Designing a minibinder for NADH-quinone oxidoreductase subunit C

The target is subunit C of NADH-quinone oxidoreductase, a respiratory enzyme, from Acidothermus cellulolyticus.

Target sequence: MTEPVLRGLPSSPRPFGGYFDQVADTLAVAYPRLPDAIERTDVDRGELTFHVRREYLRELALVLRDDERLRFELLNSLSGVHYPTDVGRELHVVYELTSMTYRRHIRLEVAAPDADPHIPSVVDVWPTADFQERETWDMFGVIFDGHPALTRILMPDDWPGHPQRKDYPLGGIPVEYKGATVPPPDERRQYA

Starting binder, 84 residues: DDEDKDLVLEIYEEMLEDYAERAKTKSPEMRARLFNHAYHVIPDMTKEMIAYLRAQGADEDEEEEVLELFEEIIDALREAVLEQ

Predicted starting complex, target first:
Amino acid sequence: MTEPVLRGLPSSPRPFGGYFDQVADTLAVAYPRLPDAIERTDVDRGELTFHVRREYLRELALVLRDDERLRFELLNSLSGVHYPTDVGRELHVVYELTSMTYRRHIRLEVAAPDADPHIPSVVDVWPTADFQERETWDMFGVIFDGHPALTRILMPDDWPGHPQRKDYPLGGIPVEYKGATVPPPDERRQYA
Amino acid sequence: DDEDKDLVLEIYEEMLEDYAERAKTKSPEMRARLFNHAYHVIPDMTKEMIAYLRAQGADEDEEEEVLELFEEIIDALREAVLEQ
Repeated sequence: MTEPVLRGLPSSPRPFGGYFDQVADTLAVAYPRLPDAIERTDVDRGELTFHVRREYLRELALVLRDDERLRFELLNSLSGVHYPTDVGRELHVVYELTSMTYRRHIRLEVAAPDADPHIPSVVDVWPTADFQERETWDMFGVIFDGHPALTRILMPDDWPGHPQRKDYPLGGIPVEYKGATVPPPDERRQYA
Repeated sequence: DDEDKDLVLEIYEEMLEDYAERAKTKSPEMRARLFNHAYHVIPDMTKEMIAYLRAQGADEDEEEEVLELFEEIIDALREAVLEQ
């Protein structure tokens, strides 16, 4: 991403199209704090994204899951992105949600600063967040407050740094990791 | 319900494609770690989908169909991620 400005962007104009307008309207009724919680709403490449201020994330997630007209039962995907040029908001987390009841898909996007990389965990909202939050911490350094066991899952436990950050050194942090073997604690047994 | 089964299959297929793509450039050790990650996420996803089906009144046969799809996706994942 070479765009230097990821803040202050306007929301996409209405109508969003398809079911997106209904989702946004329903959410506004179901969650009266929505104007405070949303930085902007955009539609791009057929996806509706709510850019959510992190302090409202867990409450919004519960409304999205539980409201009878929303019913986003499923968290398909949770992934991190590092934007070093978005100063003070460098770490983004994207949540992809499905309503199985209504056959709808939306995205949430949340930002946190490198200096204070905390985002509330949604593990008690959607179980699939458990290992995906662990991955995002492992790869990017986002701390998910309330996660029961926020430990590495892809890198060895003693790995220095967070390898999917844009500022991660290409040769690795102080050790040569090409071909390196580090025997990790094997508390996450293969379930096969 | 057939529409639910199709949705479940679509979700599993998207996950498989994502993990398979992520595995392409990984060492055998990193692919094993990636498989372990998937092996926890996919069952958690399956729990979410089963909970949904139960809330809709699904019977044991409908739940068993989802579990059969789960087994198939795990086998495909093992092949796509580990067996290279």

The site on the target spans strands (Leu74, Asn76, Thr98, Arg103), helical surface (Pro127, Thr128, Phe131, Glu135) and loops (Met100, Ile153, Leu154). The binder meets it with its first two helices, chiefly the second.

All structures and outcomes here are computed, with no experiment behind them. Each step makes changes to the binder and is compared with the parent, the best design so far.

1. Does changing phenylalanine 35 to asparagine and asparagine 36 to tyrosine tend to improve or spoil binding? Both sit in helix 2, where Phe35 has no lasting target contact and Asn36 grazes target Ile153. Result: It is predicted to spoil binding badly, and the parent stays. Asn35 makes no lasting contact, while Tyr36 lies against target Phe131, Glu135, Ile153 and Leu154 and hydrogen-bonds to Glu135. The binder shifts, losing its salt bridges to target Arg103 and Glu135. The new ring may compete for the patch that binder His37 occupies, though losing Phe35 could also matter.

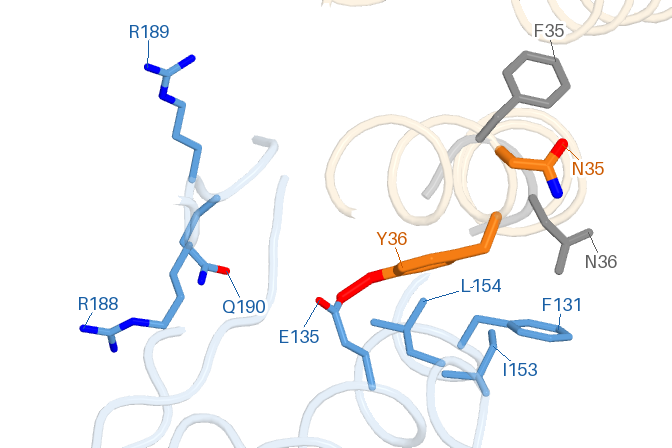
Asparagine 36 to tyrosine and phenylalanine 35 to asparagine, with old side chains gray, new ones orange, and target residues, including Phe131, Glu135 and Ile153, blue. These views use one predicted model apiece and draw its polar contacts as dashes; the discussion ignores those that don't recur across predictions.

2. Would changing tyrosine 19 to phenylalanine and asparagine 36 to valine give the target a stronger partner? Tyr19, in helix 1, makes no consistent contact, and Asn36 only brushes target Ile153. Result: No, a slightly weaker one is predicted, so neither change is kept. Neither new side chain engages the target, and binder His37 loses its hydrogen bond to the backbone of target Phe131. Valine's poor fit to helices might contribute.

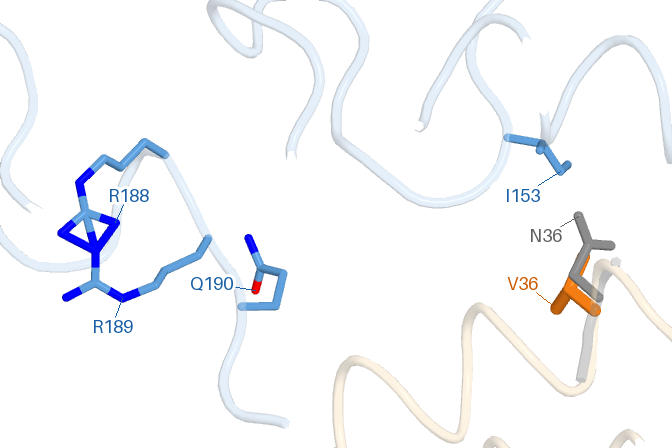
Asparagine 36 to valine, shown with target Ile153, Arg188, Arg189 and Gln190.

3. Would changing aspartate 4 to asparagine and methionine 49 to phenylalanine hurt how the binder sticks? Asp4, in helix 1, forms a salt bridge with target Arg103, and Met49, in helix 2, rests on target Met100. Result: No, it is predicted to help, and this design becomes the parent. Asn4 holds target Arg103 by a hydrogen bond, and Phe49 reaches both Leu74 and Met100 of the target. A broad, rigid ring plausibly covers this greasy patch better than a flexible chain, although the two changes are not tested separately.

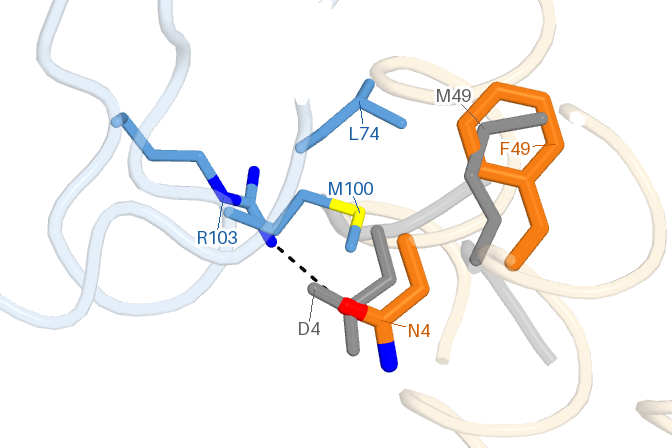
Methionine 49 to phenylalanine and aspartate 4 to asparagine, with target Leu74, Met100 and Arg103.

4. Is it favourable to change leucine 34 to methionine and glutamine 56 to histidine? These helix 2 residues lie at the rim of the interface, just reaching target Leu154 and Thr101 respectively. Result: No, it is modelled as strongly unfavourable, and the parent stands. The new side chains make the same glancing contacts, which do not explain so large a drop. Elsewhere, binder Met45 and Glu48 lose touch with target Leu74, so the effect may be indirect.

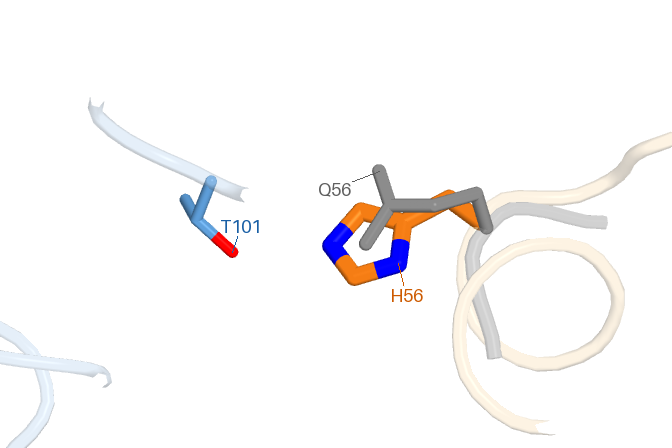
Glutamine 56 to histidine, beside target Thr101.

5. Is a variant changing histidine 37 to phenylalanine and aspartate 44 to asparagine worth pursuing? In helix 2, His37 nestles among target Phe131, Glu135, Ile153 and Leu154, hydrogen-bonding to Glu135 and the Phe131 backbone. Asp44 touches target Thr128 and lies near the like-charged target Asp130. Result: Yes, it is predicted to bind better, and both changes carry forward. Phe37 gives up the hydrogen bonds but keeps the same neighbours and adds target Gln132. Asn44 hydrogen-bonds to the backbone of target Pro127. The largely nonpolar patch around Phe37 may reward hydrophobic contact more than polar bonds, but either change could contribute.

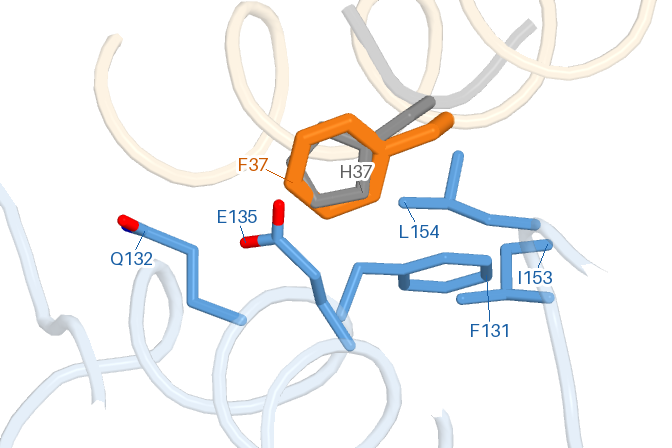
Histidine 37 to phenylalanine, among target Phe131, Gln132, Glu135, Ile153 and Leu154.

6. Does binding get worse or better on changing aspartate 1 to serine and leucine 34 to phenylalanine? Asp1, at the tip of the chain, has no regular target partner, and Leu34 skims target Leu154. Result: Most likely neither, by prediction, so the parent is retained. Ser1 stays free of the target, while Phe34 settles against target Leu154. Binder Glu3 and Asn4 lose hydrogen bonds to target Arg103, so gains at one end of the site may be cancelled at the other.

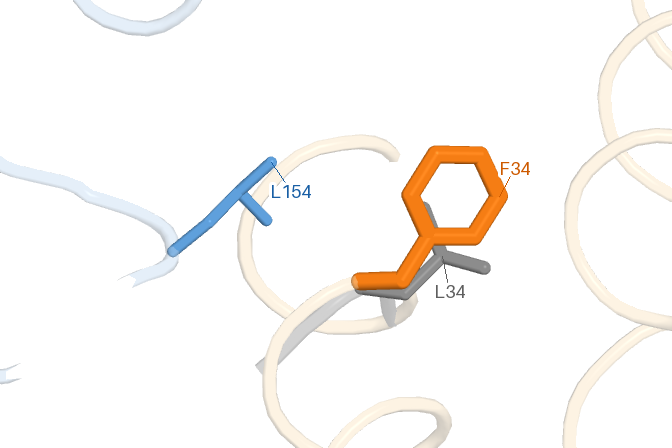
Leucine 34 to phenylalanine, next to target Leu154.

7. Does changing asparagine 4 back to aspartate and methionine 45 to leucine tend to improve or spoil binding? Asn4 touches target Met100 and hydrogen-bonds to target Arg103. Met45, in helix 2, contacts target Leu74, Asn76 and Thr128, and its backbone hydrogen-bonds to Thr128. Result: It is predicted to improve binding, giving a new parent. Asp4 restores the salt bridge to target Arg103, while Leu45 keeps target Leu74 and the backbone bond. The charge pair may help, as may a compact, helix-friendly leucine that has less flexibility to lose on binding.

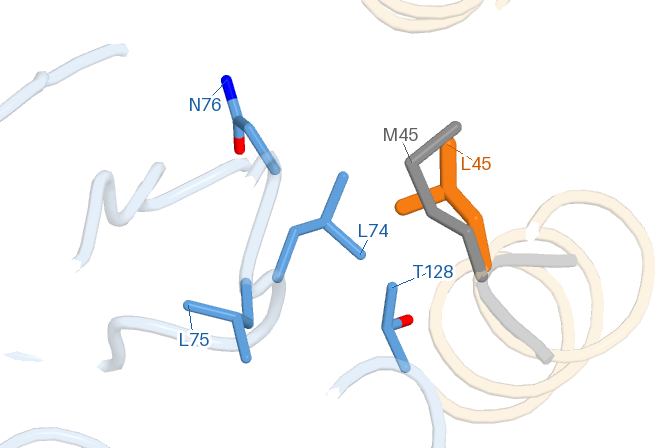
Methionine 45 to leucine, with target Leu74, Leu75, Asn76 and Thr128.

8. Does the target gain a stronger partner from changing methionine 30 to glutamine and asparagine 44 back to aspartate? Met30, early in helix 2, leans on target Pro185. Asn44 contacts target Pro127 and Thr128 and hydrogen-bonds to the Pro127 backbone. Result: No, an equivalent one is predicted, and the parent remains. Gln30 finds no stable contact. Asp44 keeps the packing but loses the hydrogen bond and again lies near target Asp130. This suggests that the like charge costs little, and points indirectly to Phe37 as the more useful change in step 5.

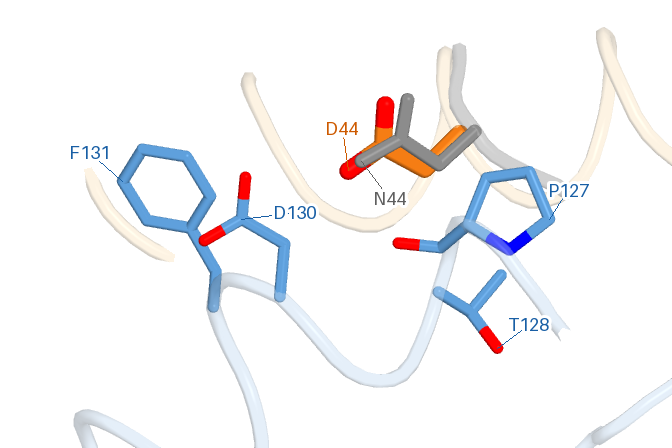
Asparagine 44 to aspartate, with target Pro127, Thr128, Asp130 and Phe131.

9. Would changing isoleucine 11 to histidine and valine 41 to lysine hurt the binder's hold? Ile11, in helix 1, sits against target Asn76 and Thr98, and Val41, in helix 2, against target Gln132. Result: Yes, it is predicted to hurt greatly, and both changes are dropped. His11 hydrogen-bonds to target Asn76 and Lys41 still meets target Gln132, but binder Phe37 loses target Leu154 and binder Leu45 loses target Leu74. Larger polar or charged groups probably fit poorly here, since burying them means stripping away water.

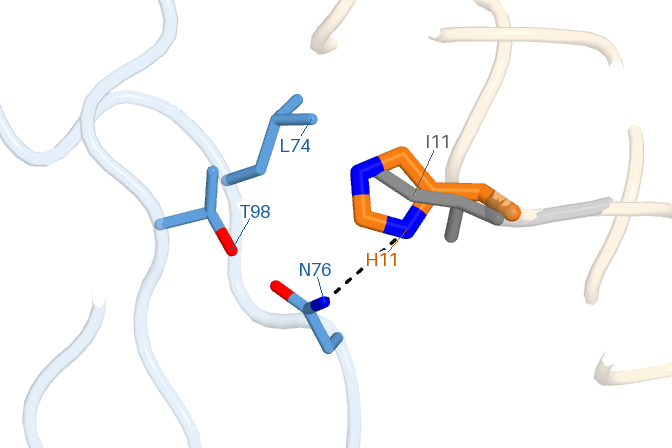
Isoleucine 11 to histidine, with the parent overlaid on the new pose near target Leu74, Asn76 and Thr98.

10. Is changing leucine 34 to phenylalanine and phenylalanine 49 back to methionine favourable? Leu34 lightly touches target Leu154, and Phe49 rests on target Met100. Result: No, it is computed to be very unfavourable, so the parent stays. Phe34 again presses on target Leu154, and Met49 contacts target Leu74 instead of Met100. Binder Ile11 comes away from target Asn76 and Thr98. Because Phe34 appears tolerated in step 6, on an earlier parent, losing the ring at position 49 is the likelier cause, consistent with step 3.

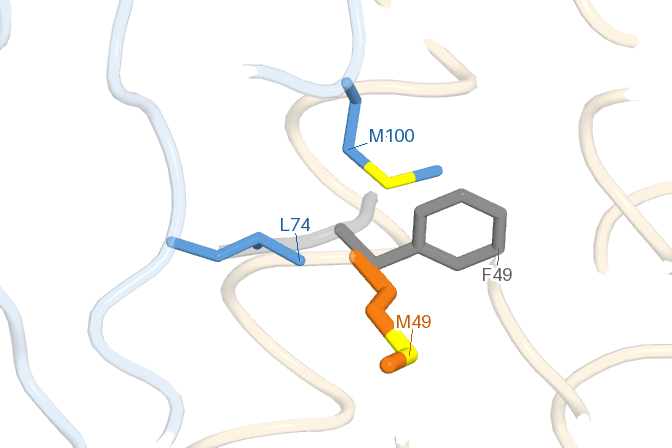
Phenylalanine 49 to methionine, beside target Leu74 and Met100.

11. Is it worth pursuing methionine 30 to leucine together with histidine 40 to tyrosine? In helix 2, Met30 contacts target Pro185 and His40 lies against target Phe131. Result: No, it is predicted to bind far worse and is set aside. The binder cannot be placed reliably on the target, so there are no new contacts to interpret. Step 8 replaces Met30 without evident cost, which hints that the bulkier Tyr40 is the trouble, though Leu30 is not cleared.

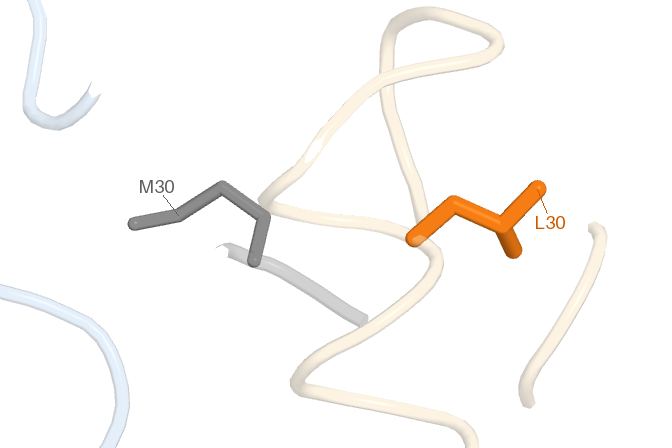
Methionine 30 to leucine, with the parent overlaid on the new pose and no target residue near enough to draw.

12. Is binding worse or better after changing aspartate 18 to lysine and methionine 30 to glutamine? Asp18, in helix 1, has no persistent target contact, while Met30 touches target Pro185. Result: Most likely neither, as modelled, and the parent is unchanged. Lys18 just reaches target Ser77 and Glu96, and Gln30 now rests on target Tyr191. Both positions seem peripheral enough to accept these polar side chains.

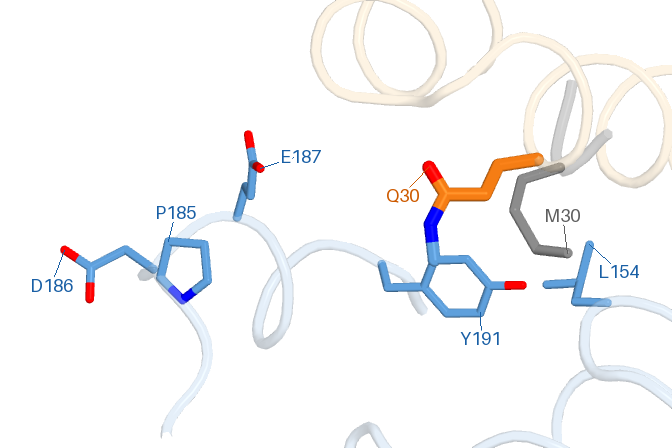
Methionine 30 to glutamine, with target Leu154, Pro185, Glu187 and Tyr191.

13. Does changing leucine 7 to phenylalanine and lysine 26 to histidine improve or spoil binding? Leu7, in helix 1, lies on target Met100, and Lys26, in the loop after that helix, has no settled contact. Result: It is expected to spoil binding, so neither change is kept. His26 gains no contact. Phe7 spreads across target Thr98, Met100 and Arg103, but binder Glu3 loses its salt bridge and backbone hydrogen bond to that arginine. The ring may be crowding out a useful polar attachment.

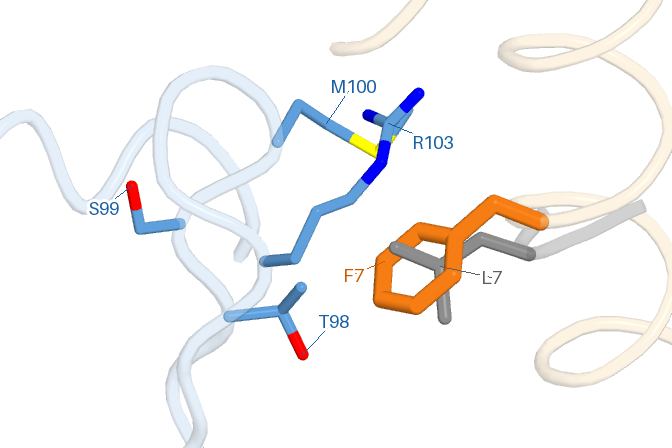
Leucine 7 to phenylalanine, with target Thr98, Ser99, Met100 and Arg103.

14. Would changing aspartate 4 to asparagine and glutamate 48 to methionine hurt binding? Asp4 pairs with target Arg103. Glu48, in helix 2, fits against target Leu74, Trp126 and Pro127, hydrogen-bonding to the target's Leu75 and Thr128 backbones and Thr128 side chain. Result: Yes, it is predicted to hurt severely, and the parent stands. No dependable bound arrangement emerges. Since Asn4 is present in earlier parents, suspicion falls on Met48, whose side chain cannot replace glutamate's hydrogen bonds.

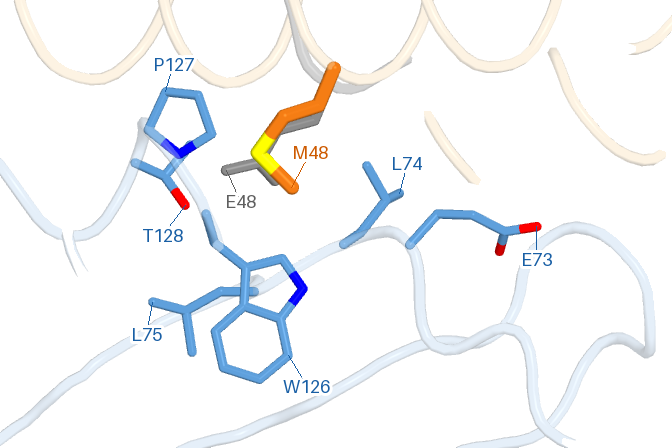
Glutamate 48 to methionine, with target Leu74, Leu75, Trp126, Pro127 and Thr128.

The best design is the one from step 7, predicted to bind far better than the start, with a confidently modelled interface. Its net changes all lie in helix 2: histidine 37 to phenylalanine, aspartate 44 to asparagine, methionine 45 to leucine and methionine 49 to phenylalanine.

Final binder: DDEDKDLVLEIYEEMLEDYAERAKTKSPEMRARLFNFAYHVIPNLTKEFIAYLRAQGADEDEEEEVLELFEEIIDALREAVLEQ

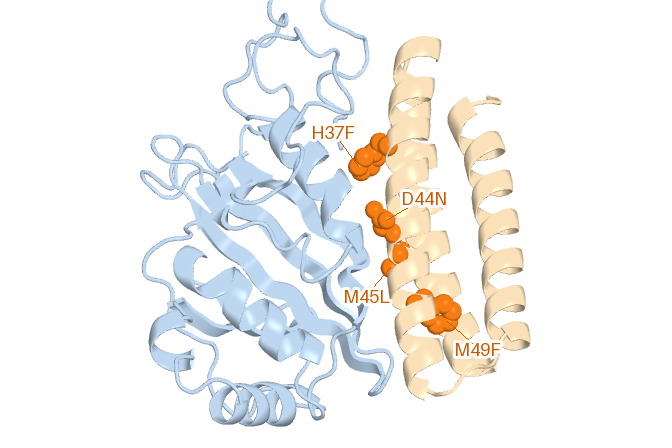
The final complex, with the target pale blue, the binder pale orange and side chains that differ from the start as orange spheres.

Because the changes come in pairs, preferences at single positions are inferences. The predictions favor a helix 2 with phenylalanine at 37, against target Phe131, Ile153 and Leu154, and at 49, against target Met100. Between them, they favor leucine at 45 on target Leu74 and glutamate at 48 bonding to target Leu75 and Thr128. In helix 1, they favor acidic residues at 3 and 4 facing target Arg103, and aliphatic side chains at 7 and 11. Binder positions 18, 30 and 44 appear more forgiving.

The predictions argue against removing binder Glu48 or Phe49, placing bulky rings at 7, 36 or 40, or putting large polar groups at 11 and 41. Added contacts seem to offer little when they displace the central hydrophobic packing or the polar anchors.